Editing an antibody against a Clostridium botulinum phage protein

The target is a phage protein from Clostridium botulinum: MNMKKCTYVAILTQDLECGGYCITFPDFKGCITEGDDIADAYYMAHDALELHLTGMLEDGDEIPSPTDLKDIKLEKGQYTMIVQVEV

The starting antibody Fv, with heavy (HC) and light (LC) chains each numbered sequentially: VH: EVQLQQSGPELVKPGASVKMSCKASGYIFTKFYMHWVKQKPGQGLEWIGFINPNNGLTKYNEKFKGKATLTSDKSSSTAYMELSSLTSKDSAVYYCARIQPWGRPNTYWGQGTTLTVSS VL: DVLMTQTPLSLPVSLGDQASISCRSSQSVLGYDGVNDLEWYLQKPGQSPKLLIYKTTIRKSGVPDRFSGSGSGTDFTLKISRVEAEDLGVYYCFQYLNSIVTFGGGTKLEIK

All structures and binding effects here are computed predictions, not experimental findings.

What happens with HC leucine 57 to arginine and LC tyrosine 32 to serine?

Result: The pair is predicted to strengthen binding and is carried forward. HC Leu57 only grazes the target, whereas arginine lies against target Tyr43 and forms a salt bridge with Asp47, plausibly a better match for this acidic helix. LC Ser32 trades tyrosine's packing on target Thr24, Lys29 and Ile32 for a hydrogen bond to the Gly30 backbone. Neither edit can take sole credit.

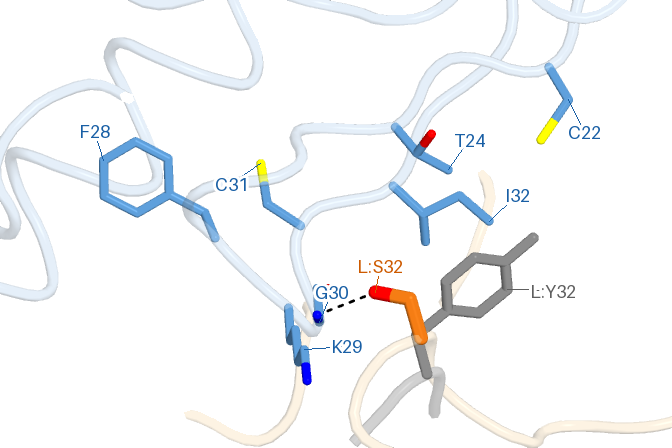
LC tyrosine 32 to serine near target Lys29, Gly30 and Ile32, with the old side chain gray, the new one orange and the target blue. The close-ups each come from a single predicted structure, whose polar contacts are dashed; the text goes by what most predictions agree on, which may be fewer bonds.

How about HC phenylalanine 32 to tyrosine with HC arginine 98 to tryptophan?

Result: This mutant badly underperforms the best design so far in silico. HC Phe32 normally rests on target Thr54 and Glu58, while HC Arg98 pairs with Glu58. Tryptophan cannot supply that charge, but no reliable binding arrangement emerges, so the cause is uncertain.

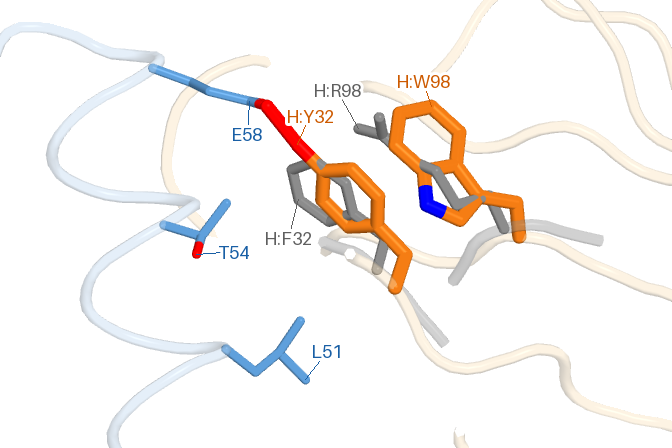
HC phenylalanine 32 to tyrosine and arginine 98 to tryptophan, with target Leu51, Thr54 and Glu58.

What follows from HC arginine 57 to leucine plus HC tryptophan 102 to phenylalanine?

Result: Binding is predicted to weaken sharply. HC Leu57 forfeits the salt bridge to target Asp47. HC Trp102 sits among target Gly30, Cys31, Ile32, Ala48, Leu51 and His52, and hydrogen-bonds to the Ile32 backbone. Phenylalanine, smaller and without a ring NH, loses that bond and no longer reaches Gly30 or Leu51.

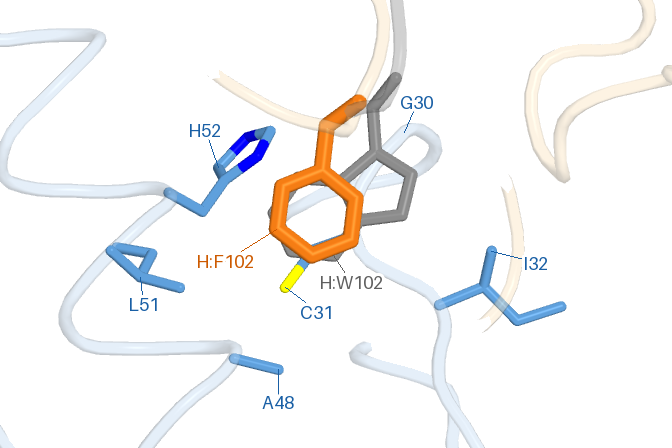
HC tryptophan 102 to phenylalanine among target Cys31, Ile32, Leu51 and His52.

And HC phenylalanine 32 to threonine with HC asparagine 106 to lysine?

Result: The edits are predicted to diminish binding. HC Thr32 touches target Leu51 instead of Thr54 and Glu58. HC Lys106 replaces asparagine's hydrogen bond to target Asp59 with one to the Glu58 backbone, gaining no salt bridge despite its charge. HC Asn55 also loses its bond to target Asp47.

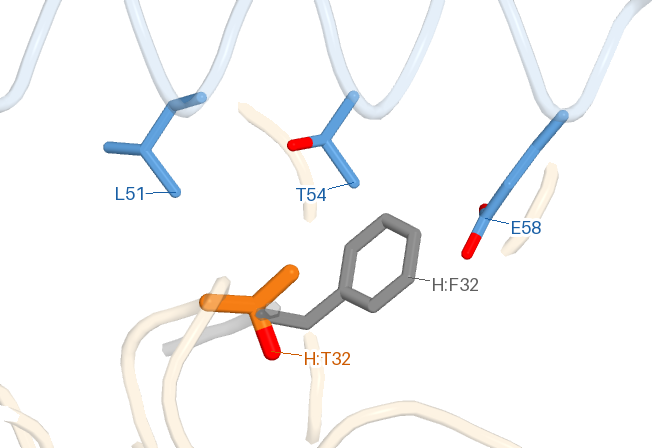
HC phenylalanine 32 to threonine beside target Leu51, Thr54 and Glu58.

What does HC phenylalanine 32 to tyrosine do alongside HC tryptophan 102 to methionine?

Result: The combination is predicted to be strongly deleterious. HC Tyr32 stays on target Thr54 and hydrogen-bonds to Glu58. HC Met102, however, keeps only target Gly30, Cys31 and His52, suggesting that a flexible chain fills this pocket less well than tryptophan's broad ring.

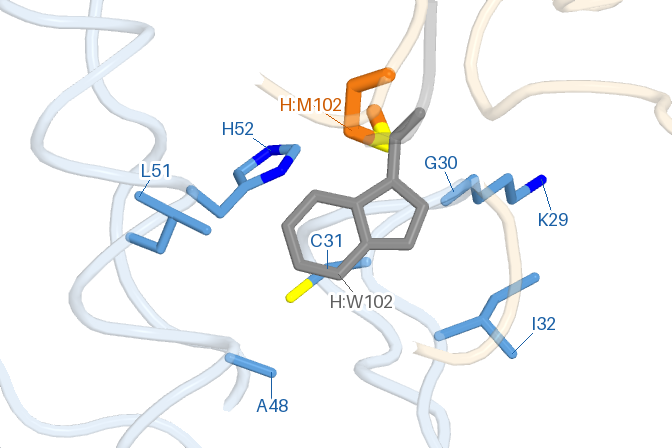
HC tryptophan 102 to methionine near target Gly30, Cys31 and His52.

How do HC tryptophan 102 to serine and LC isoleucine 58 to asparagine fare?

Result: They underperform in silico, and tryptophan stays. HC Ser102 hydrogen-bonds to the target Gly30 backbone but gives up all the pocket packing. LC position 58 makes no lasting contact in either form. This setback is milder than with phenylalanine or methionine, but the companion edits differ, so the replacements cannot be ranked.

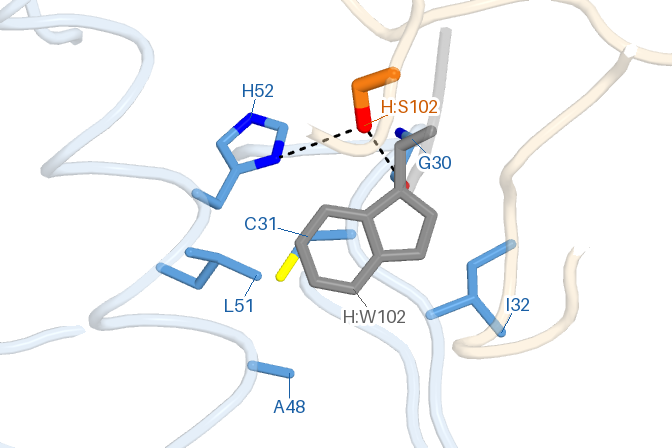
HC tryptophan 102 to serine near target Gly30, Ile32 and Leu51.

What comes of HC tyrosine 33 to lysine with HC arginine 98 to lysine?

Result: A steep loss of binding is predicted, and the complex cannot be modelled with confidence. HC Tyr33 ordinarily covers target Leu51, a nonpolar surface that may suit lysine poorly. HC Lys98 keeps arginine's charge, but whether it still meets target Glu58 is unknown.

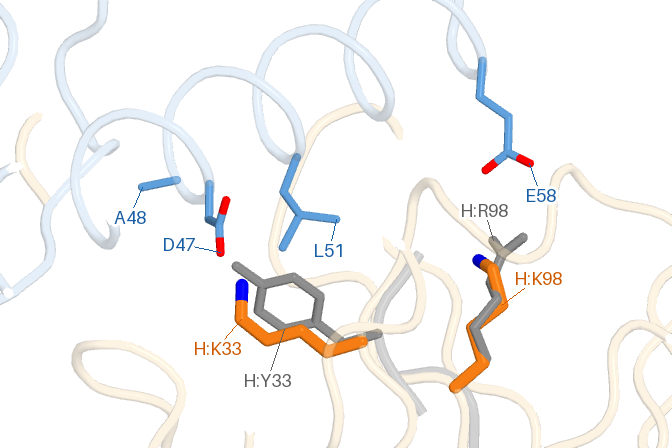
HC tyrosine 33 and arginine 98 to lysine, overlaid on the earlier design's pose, with target Leu51 and Glu58.

What about HC lysine 31 to leucine and HC tyrosine 33 to asparagine?

Result: This pair is predicted to diminish binding greatly, again without a dependable structure. The original residues lie against target Thr54 and Leu51, respectively. Both mutants lacking a ring at HC position 33 fare badly, hinting that Leu51 needs aromatic cover, though each carries a second edit.

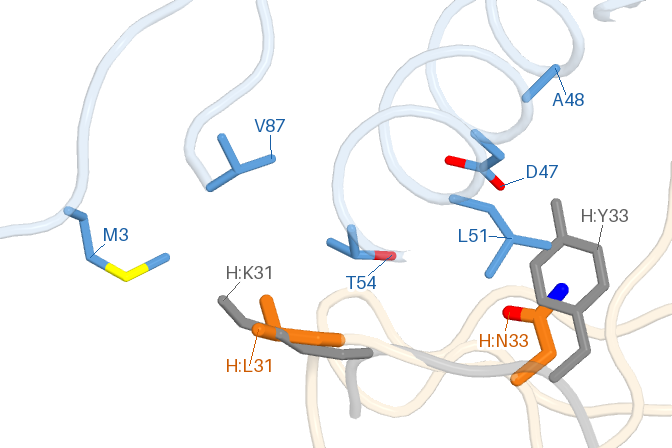
HC lysine 31 to leucine and tyrosine 33 to asparagine, with target Leu51 and Thr54.

What is the effect of LC glycine 31 to valine with LC asparagine 98 to serine?

Result: The mutant outperforms in silico and becomes the best design so far. LC Val31 adds a side chain that meets target Gly30, where glycine made no stable contact. LC Asn98 merely brushes the target, but serine settles against Thr33 and hydrogen-bonds to Glu34, as its neighbor LC Ser99 now does too. Small hydroxyl groups seem to suit this strand.

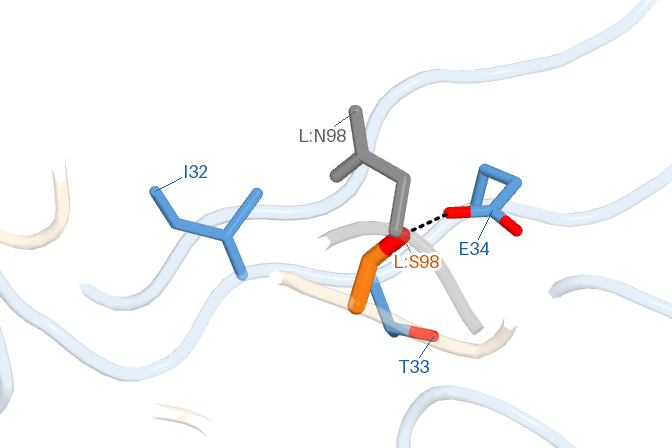
LC asparagine 98 to serine beside target Ile32, Thr33 and Glu34.

How does HC arginine 57 to leucine play out with LC serine 99 to asparagine?

Result: Predicted binding is much weaker. LC Asn99 exchanges serine's bond to target Glu34 for bonds to Thr33 and the Glu34 backbone. HC Leu57 touches target Met44 but abandons Tyr43 and Asp47. Both mutants restoring this leucine fall far behind, which suggests that the salt bridge matters.

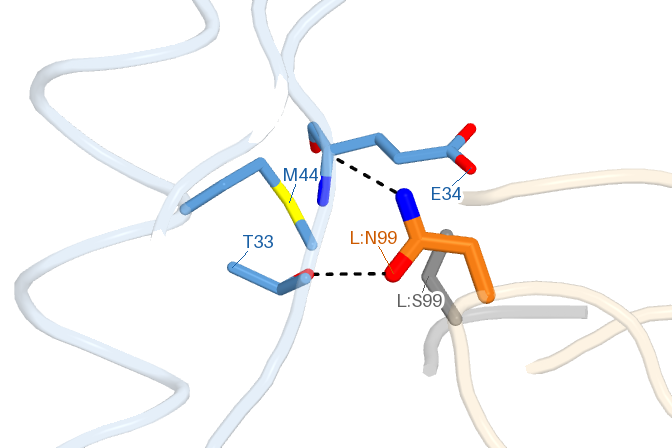
LC serine 99 to asparagine near target Thr33 and Glu34.

Where do HC arginine 98 to histidine and HC asparagine 106 to arginine lead?

Result: These edits are predicted to be deleterious. HC Arg106 turns asparagine's hydrogen bonds with target Glu58 and Asp59 into salt bridges, but HC His98 loses hold of Glu58. LC Ser98 and Ser99 also lose their bonds to target Glu34. Relocating the positive charge apparently does not compensate.

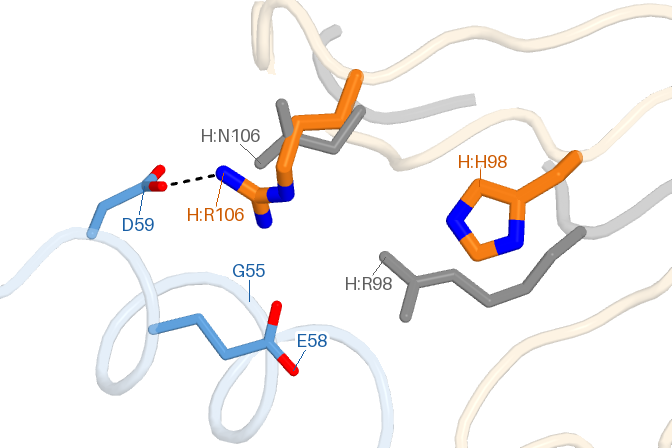
HC asparagine 106 to arginine and arginine 98 to histidine, with target Glu58 and Asp59.

What happens with HC proline 101 to threonine and LC serine 99 to arginine?

Result: The mutant underperforms by a wide margin in silico, with no trustworthy placement on the target. HC Pro101 normally contacts target Leu51, and LC Ser99 bonds to Glu34. Losing proline might loosen the loop carrying HC Trp102, or arginine might crowd the strand, but no contacts settle this.

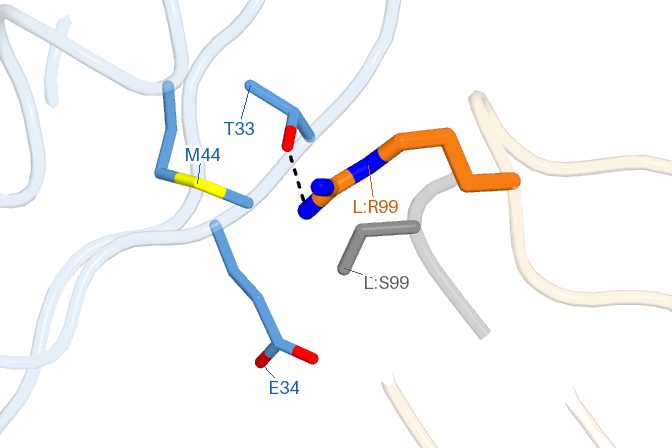
LC serine 99 to arginine near target Thr33, Glu34 and Met44.

And HC asparagine 106 to phenylalanine with LC serine 98 to arginine?

Result: Together they are predicted to weaken binding severely. HC Phe106 touches target Asp59 but cannot keep asparagine's hydrogen bonds. LC Arg98 leaves target Thr33 and Glu34 for Cys22 and Ile32. Meanwhile HC Trp102 loses its backbone bond and some packing, perhaps because the bulky arginine intrudes nearby.

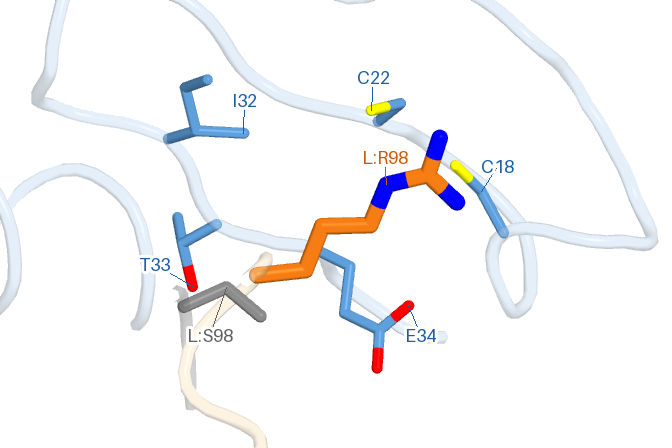
LC serine 98 to arginine among target Cys22, Ile32, Thr33 and Glu34.

How do HC tyrosine 33 to tryptophan and LC leucine 30 to glutamine perform?

Result: The pair is predicted to boost binding and is kept. HC Trp33 extends tyrosine's contact with target Leu51 to Asp47 and Ala48, and HC Phe50 now meets target Met44. LC Gln30 drops leucine's glancing contact with target Ile32, and LC Ser98 and Ser99 lose their Glu34 bonds. The larger ring is the likelier contributor, although it is not tested alone.

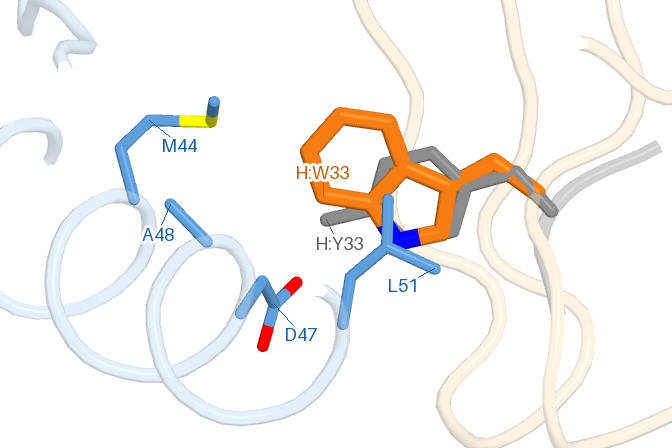
HC tyrosine 33 to tryptophan against target Asp47, Ala48 and Leu51.

What about HC asparagine 55 to histidine with LC serine 99 to aspartate?

Result: This mutant is predicted to weaken binding. HC His55 keeps the hydrogen bond to target Asp47, and LC Asp99 keeps the one to Thr33 while adding another to the Glu34 backbone. Elsewhere, contacts with target Ile32, Met44 and Glu50 are lost. Placing a negative charge beside Glu34 may also carry a cost.

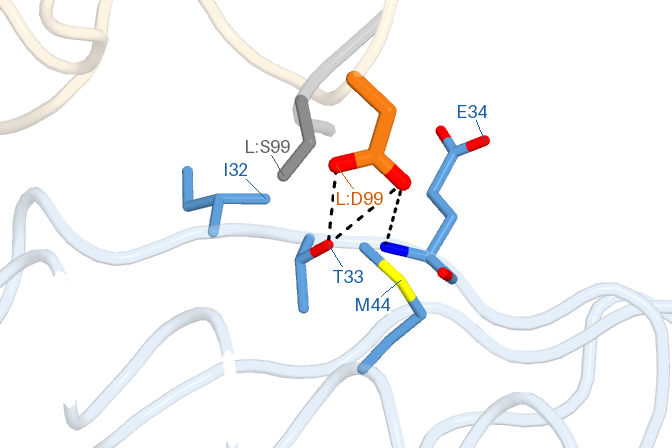
LC serine 99 to aspartate beside target Thr33 and Glu34.

The best design overall carries HC Trp33 and Arg57 with LC Gln30, Val31, Ser32 and Ser98. It far outperforms the start in silico, with a confidently modelled interface.

Its sequence is: VH: EVQLQQSGPELVKPGASVKMSCKASGYIFTKFWMHWVKQKPGQGLEWIGFINPNNGRTKYNEKFKGKATLTSDKSSSTAYMELSSLTSKDSAVYYCARIQPWGRPNTYWGQGTTLTVSS VL: DVLMTQTPLSLPVSLGDQASISCRSSQSVQVSDGVNDLEWYLQKPGQSPKLLIYKTTIRKSGVPDRFSGSGSGTDFTLKISRVEAEDLGVYYCFQYLSSIVTFGGGTKLEIK

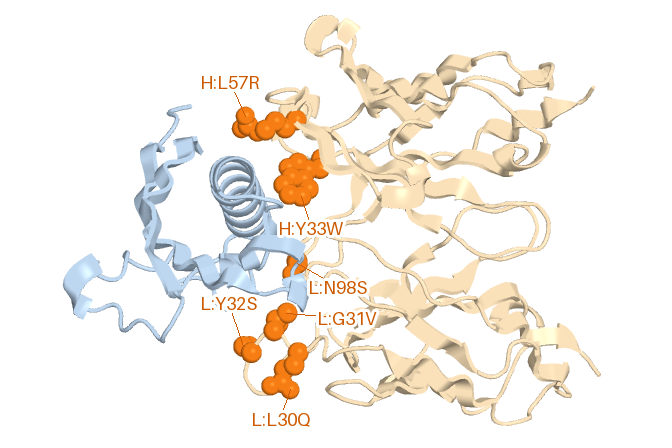
The final complex, with the target pale blue, the binder pale orange and the changed side chains as orange spheres.

What does this target want? The predictions favor large aromatic rings at the center: HC Trp102 in the pocket between target Ile32, Leu51 and His52, and HC Trp33 across target Asp47, Ala48 and Leu51. HC Pro101 adds cover on target Leu51, and HC Phe32 on Thr54 and Glu58.

Around that core, they favor positive charges facing the target's acids: HC Arg57 at Asp47, HC Arg98 at Glu58, HC Arg104 at Asp59 and Asp61, and HC Lys59 at Asp36 and Asp40. The last two are never edited, so their importance is inferred from contacts alone. On the light chain, compact residues do well, with LC Val31 against target Gly30 and Ile32, and LC Ser98 and Ser99 along target Thr33 and Glu34.

The predictions discourage shrinking the central rings, replacing HC Arg57 or Arg98, and putting larger or charged residues at HC 106, LC 98 or LC 99. Because all edits come in pairs, these preferences are inferences from recurring patterns.